# A nanobody against the helical face of phosphoribosyl-ATP pyrophosphatase

The surface this nanobody covers on bacterial phosphoribosyl-ATP pyrophosphatase is mostly helical, with a partly hydrophobic stretch near the N-terminus, a short loop leading into a pair of tyrosines, and a cluster of acidic side chains. Every structure and binding outcome described here is computed rather than measured.

Target sequence: MDIIKELYSVILDRQKNPEEGSYTNYLLGKGTEKICKKVGEEAVETAIAAAKGNKSEVIAEIADLEYHVLVLMADMGITLDDVEKELRSRR

Starting nanobody: QLQLVESGGGLVQAGGSLRLSCTASGSLSDAGWFRQGPGKEREFVAYISRSGRNTYYADSVKGRFTISRDNAKNTLYLQMNSLKSEDTAVYYCAASIGLRPDSYGVWGKGTRVTVSS

Numbering is sequential along each chain and follows no antibody scheme. At the outset, binder Leu99 lies against target Ile3, Glu6 and Leu7, binder Tyr47 and Tyr56 meet target Tyr23, and binder Arg53 reaches the acidic cluster. Each variant makes its replacements in the template, the best nanobody so far.

## Arg53Leu and Leu99Val

With Arg53Leu and Leu99Val, the nanobody is expected to be a weaker binder than the starting template. Leucine gives up arginine's salt bridges to target Glu42, Glu61 and Asp64, while the shorter valine no longer reaches target Leu7. Either loss could be responsible.

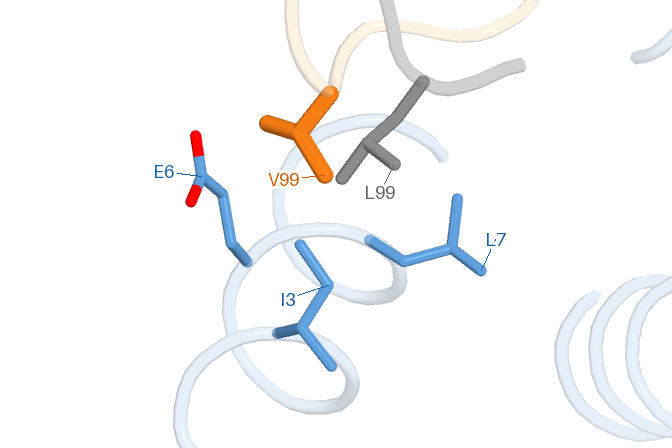
Leu99Val beside target Ile3, Glu6 and Leu7, with the old side chain gray, the new one orange and the target's residues blue. Dashes in these pictures mark polar contacts in a single prediction; the text counts only contacts that most of the models share.

## Arg50Trp

Arg50Trp leaves predicted binding about the same. The arginine has no consistent partner, and tryptophan's new contact with target Ala60 apparently adds little, so the template stays.

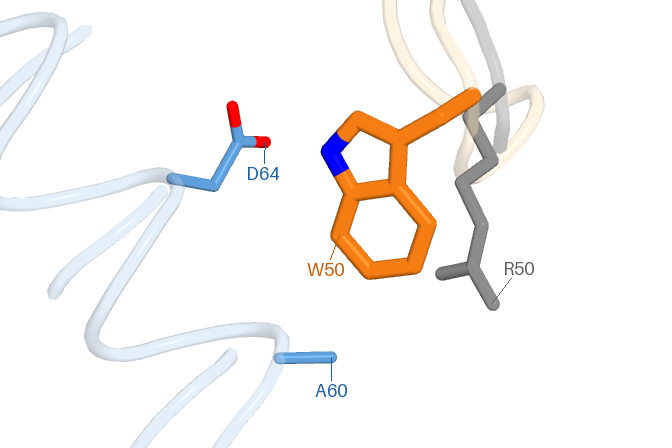
Arg50Trp near target Ala60 and Asp64.

## Asn54Ser and Tyr104Phe

Pairing Asn54Ser with Tyr104Phe is expected to give a weaker binder. Serine preserves the contacts with target Tyr23 and Lys38 and adds a hydrogen bond to Tyr23. Phenylalanine, lacking a hydroxyl, loses the hydrogen bond to the target Gly21 backbone, and binder Leu99 slips off target Leu7. These losses are plausible causes, though neither replacement is tested alone.

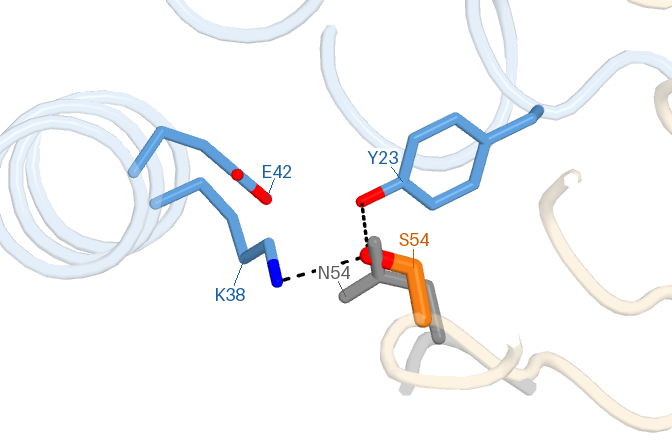
Asn54Ser with target Tyr23, Lys38 and Glu42.

## Asp102Glu

The Asp102Glu variant is expected to bind about as well as the template and is not kept. Aspartate only grazes target Val10 and Arg14, whereas glutamate forms a salt bridge with Arg14 and hydrogen bonds to target Ser22 and Thr24. The contacts do not explain why this brings no gain.

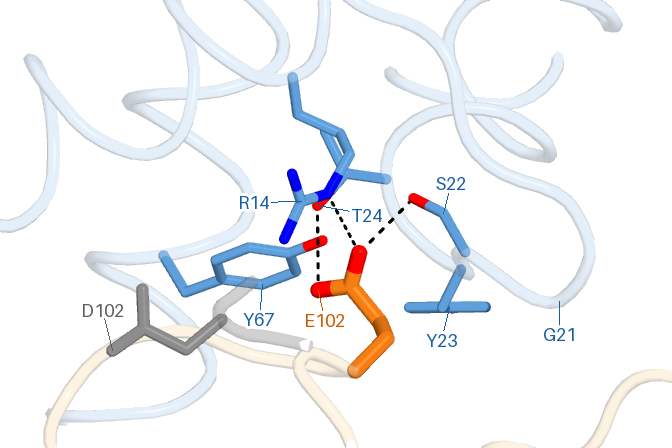
Asp102Glu near target Arg14, Ser22 and Thr24, with the old binder laid onto the new pose.

## Arg100Phe and Tyr104Phe

A weaker binder is expected from Arg100Phe with Tyr104Phe. Position 100 trades a salt bridge to target Asp64 and contact with Tyr67 for contact with target Val10, which binder Pro101 relinquishes. The hydrogen bond to target Gly21 disappears again, so the blame cannot be assigned to one ring.

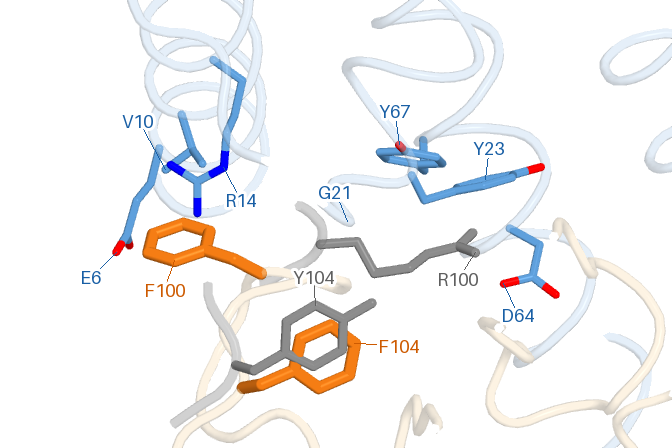
Arg100Phe and Tyr104Phe among target Val10, Gly21, Asp64 and Tyr67.

## Asn54Asp and Tyr56Ile

The variant carrying Asn54Asp and Tyr56Ile is expected to be a stronger binder and becomes the template. Aspartate turns the hydrogen bond with target Lys38 into a salt bridge, although it sits near target Glu41 and Glu42. Isoleucine stays against target Tyr23 and Tyr26 but gives up hydrogen bonds to the backbone of target Gly21 and Ser22.

Elsewhere, binder Arg50 gains salt bridges to target Glu61 and Asp64, while some contacts with the target's loop and Val10 fall away. Better charge pairing may outweigh the losses, but the credit belongs to the pair.

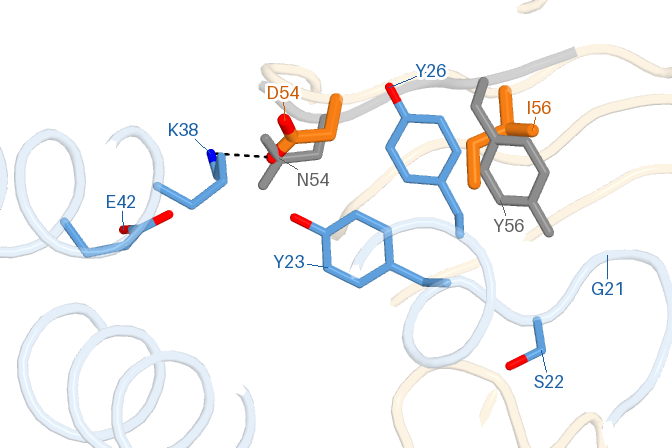
Asn54Asp and Tyr56Ile with target Tyr23, Tyr26 and Lys38.

## Arg100Leu

Arg100Leu is expected to make a stronger binder and is carried forward. In the template, the arginine touches target Val10 and pairs with Asp13, but lies close to the like-charged target Arg14. Leucine nestles against target Val10, Ile11 and Arg14, probably replacing repulsion with hydrophobic contact. Binder Asp102 also gains a hydrogen bond to the target Tyr23 backbone.

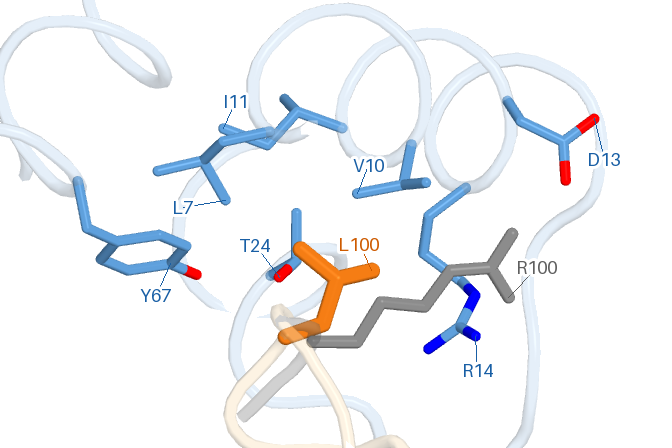
Arg100Leu beside target Val10, Ile11, Asp13 and Arg14.

## Leu99Trp

With Leu99Trp, a much weaker binder is expected. Tryptophan keeps leucine's contacts with target Ile3, Glu6 and Leu7 and adds Val10, but binder Leu100 loses target Ile11. The large ring may unseat its neighbour.

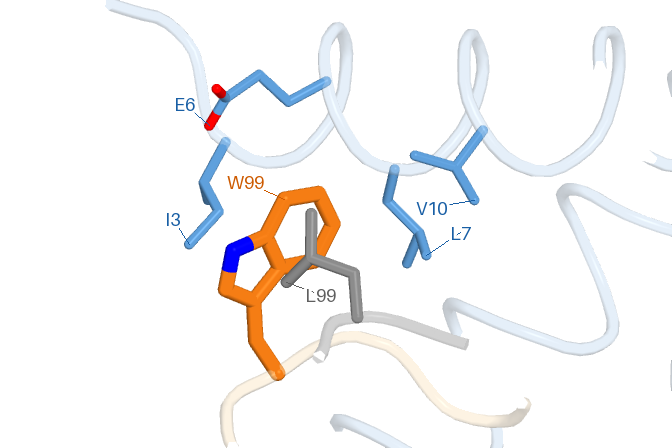
Leu99Trp against target Ile3, Glu6, Leu7 and Val10.

## Tyr47Ala and Ser103Asn

Tyr47Ala and Ser103Asn together are expected to yield a far weaker binder. Alanine loses the ring's contact with target Tyr23, while asparagine loses only a glancing touch on target Arg14. The missing ring seems the likelier cause, though it is not isolated.

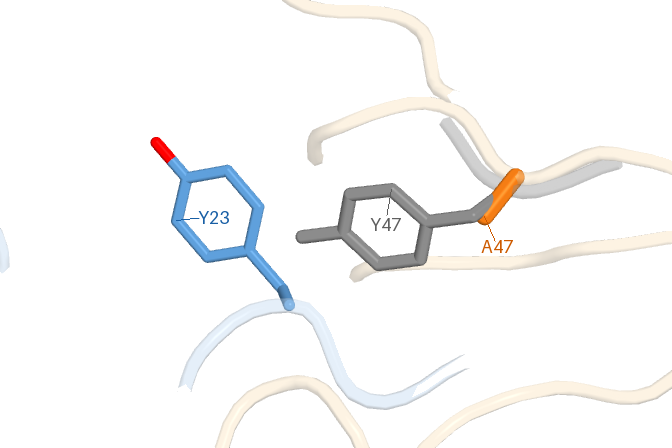
Tyr47Ala beside target Tyr23.

## Leu100Phe

On its own, Leu100Phe is expected to produce a much weaker binder. Phenylalanine retains target Val10 but loses Ile11 and Arg14, and binder Pro101 comes off target Tyr23. Both side chains are hydrophobic, which suggests that leucine's shape matters here.

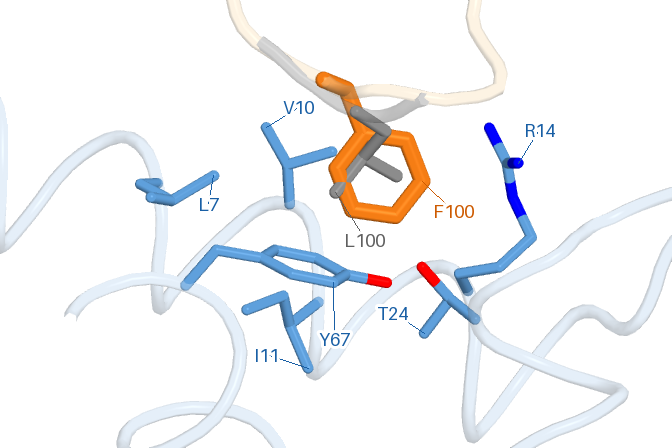
Leu100Phe with target Val10, Ile11 and Arg14.

## Arg53Gln

The Arg53Gln variant is expected to be a weaker binder. Salt bridges to target Glu42, Glu45 and Glu61 give way to a hydrogen bond with Glu45. A positive charge appears worth having here, even with target Lys38 nearby.

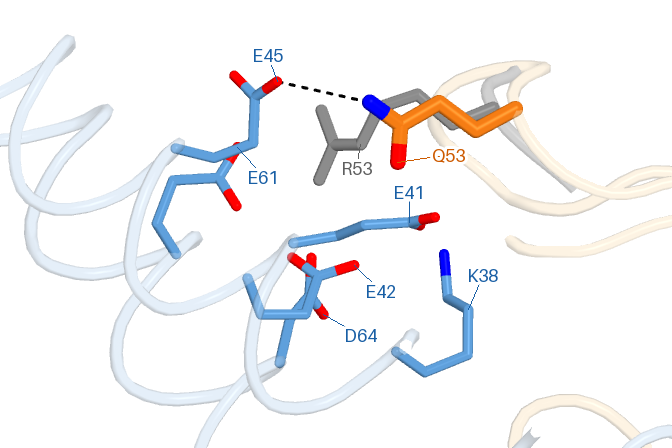
Arg53Gln among target Lys38, Glu42, Glu45 and Glu61.

## Arg53Lys and Pro101Met

Combining Arg53Lys with Pro101Met is expected to make a far weaker binder. Lysine keeps the charge but pairs only with target Glu45, perhaps because it lacks arginine's broad guanidinium group. Methionine holds target Tyr67 but loses proline's contact with Tyr23, and binder Asp54 sits less snugly against target Lys38. Both replacements may contribute.

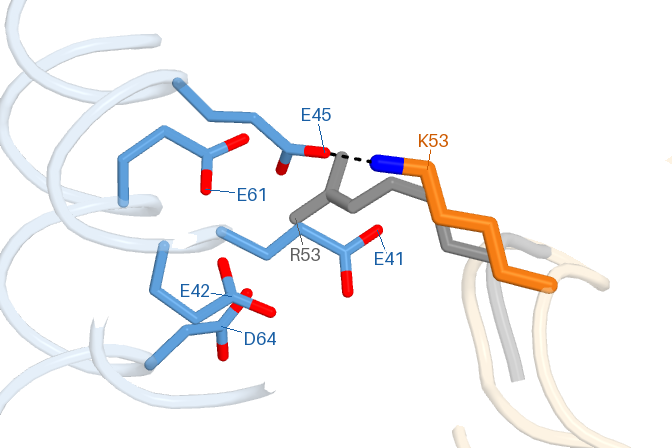
Arg53Lys near target Glu42, Glu45 and Glu61.

## Leu99Glu and Leu100Phe

For Leu99Glu with Leu100Phe, the expectation is a much weaker binder. Glutamate leaves target Ile3, Glu6 and Leu7, possibly repelled by Glu6, and merely brushes target Ala63. Phenylalanine moves from target Val10, Ile11 and Arg14 to Ile3 and Leu7. Since Leu100Phe is already costly alone, glutamate's share is uncertain.

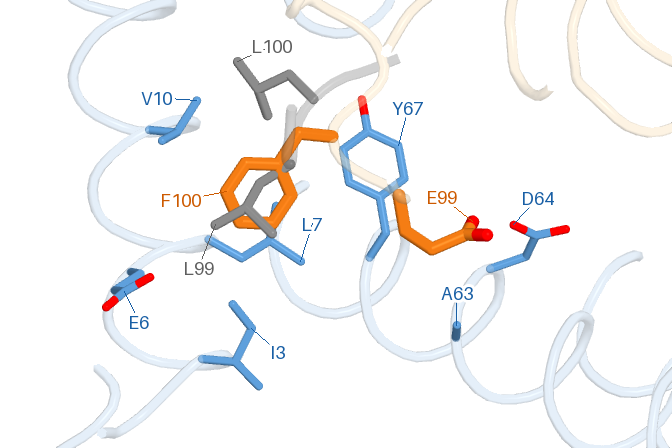
Leu99Glu and Leu100Phe with target Ile3, Glu6, Leu7, Val10 and Ala63.

## Asp54Glu and Asp102Gln

A nanobody with Asp54Glu and Asp102Gln is expected to be a far weaker binder. Glutamate still pairs with target Lys38, though with less packing, and also reaches target Lys34. In this template, binder Asp102 forms a salt bridge with target Arg14 and hydrogen bonds to target Ser22, Thr24 and the backbone of Tyr23 and Thr24. Of those bonds, glutamine keeps only a link to Thr24, which may account for the drop.

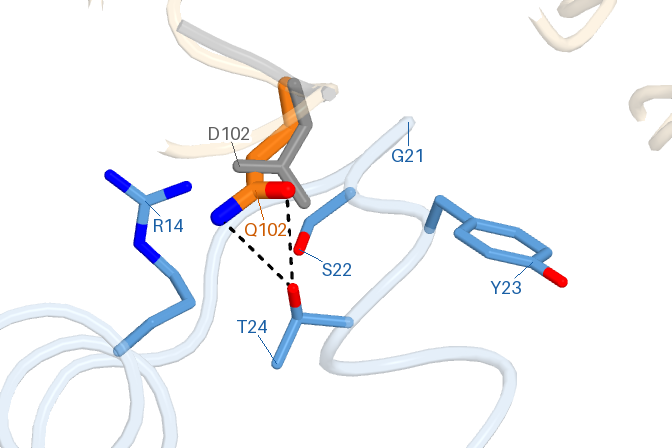
Asp102Gln beside target Arg14, Ser22, Tyr23 and Thr24.

## Asp102Gln and Tyr104His

Asp102Gln with Tyr104His is also expected to give a much weaker binder. The original residues bond to target Arg14 and the stretch from Gly21 to Thr24. The variant cannot be placed reliably on the target, so its contacts offer no explanation.

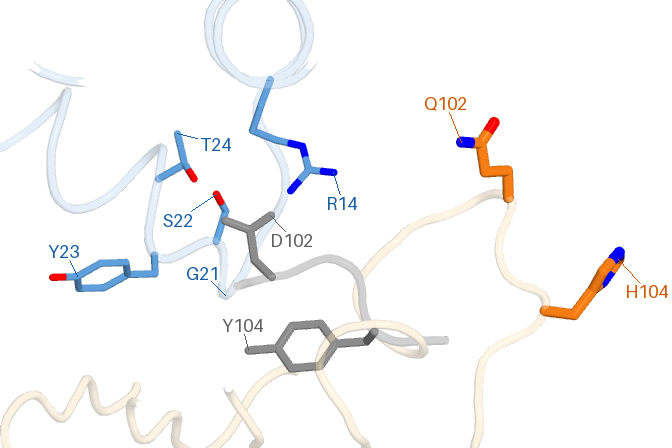
Asp102Gln and Tyr104His near target Arg14 and Gly21 to Thr24, with the variant laid onto the earlier design's pose.

## Ile56Tyr and Leu100Tyr

A far weaker binder is expected when Ile56Tyr accompanies Leu100Tyr. Binder Tyr56 regains its hydrogen bonds to the backbone of target Gly21 and Ser22, but Tyr100 keeps only target Val10. Binder Arg53 also loses its salt bridge to target Glu45, and binder Pro101 leaves target Tyr23. The resemblance to Leu100Phe suggests that a ring fits poorly at position 100.

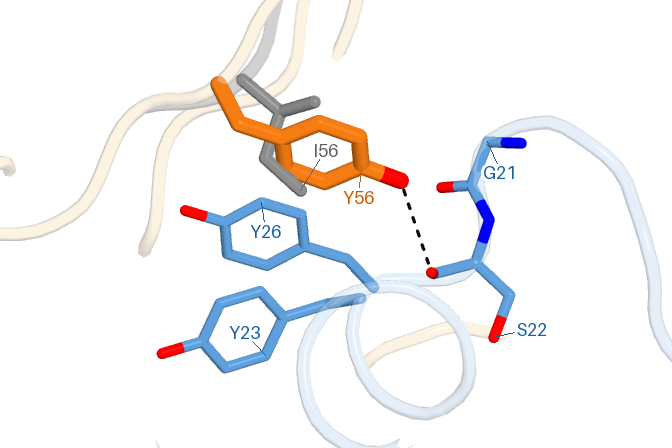
Ile56Tyr with target Gly21, Ser22, Tyr23 and Tyr26.

## Tyr47Trp and Arg50Trp

Tyr47Trp with Arg50Trp is expected to be a stronger binder, and both replacements are kept. Binder Trp47 maintains the aromatic contact with target Tyr23, which binder Asp54 no longer touches. Binder Trp50 gives up salt bridges to target Glu61 and Asp64, instead resting on target Ala60 and Glu61 and hydrogen bonding to Asp64. Arg50Trp alone makes little difference in the starting design, so the gain may come from Trp47, the changed surroundings, or both.

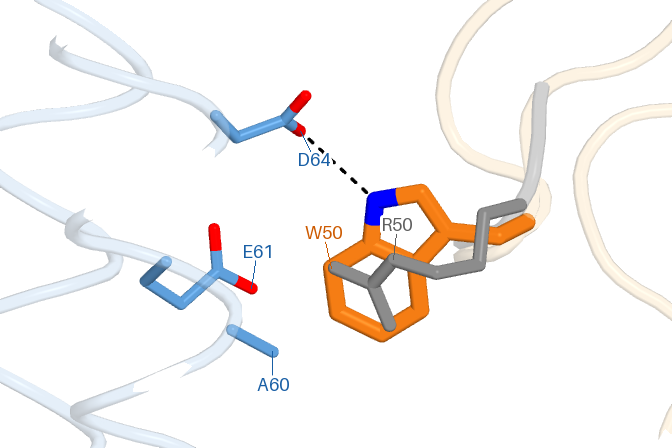
Arg50Trp against target Ala60, Glu61 and Asp64.

## What this target wants from a binder

The best design carries Tyr47Trp, Arg50Trp, Asn54Asp, Tyr56Ile and Arg100Leu. It is expected to be a much stronger binder than the starting nanobody, and its interface is predicted with confidence.

Final nanobody: QLQLVESGGGLVQAGGSLRLSCTASGSLSDAGWFRQGPGKEREFVAWISWSGRDTIYADSVKGRFTISRDNAKNTLYLQMNSLKSEDTAVYYCAASIGLLPDSYGVWGKGTRVTVSS

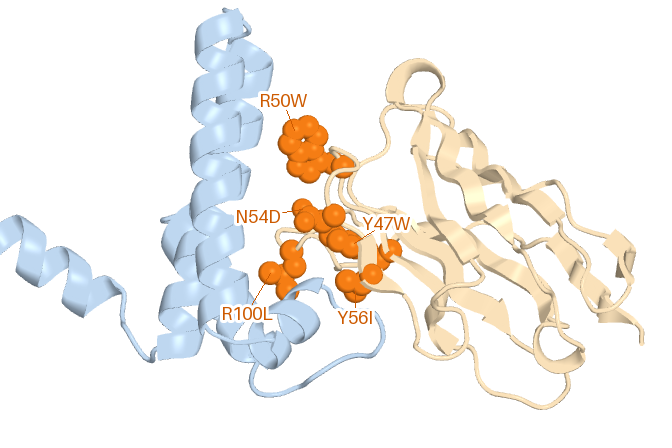
The final complex, with the target pale blue, the binder pale orange and side chains that differ from the start as orange spheres.

Along the target's N-terminal helix, the predictions favor leucines at binder positions 99 and 100. Around target Tyr23 and Tyr26, the favored design has an aromatic ring at 47, isoleucine at 56 and proline at 101, although these positions are only changed in pairs.

For the charged surface, the predictions favor binder Arg53 among the target's glutamates, accompanied by Trp50 beside target Asp64, Asp54 facing target Lys38, and Asp102 linking target Arg14 with Ser22 to Thr24. Binder Phe44 and Tyr104 hold the target's loop at Glu20 and Gly21.

The predictions argue against bulky rings at binder positions 99 and 100 and against a neutral residue at 53. Less directly, they discourage removing the ring at 47, the charge at 102 or the hydroxyl at 104.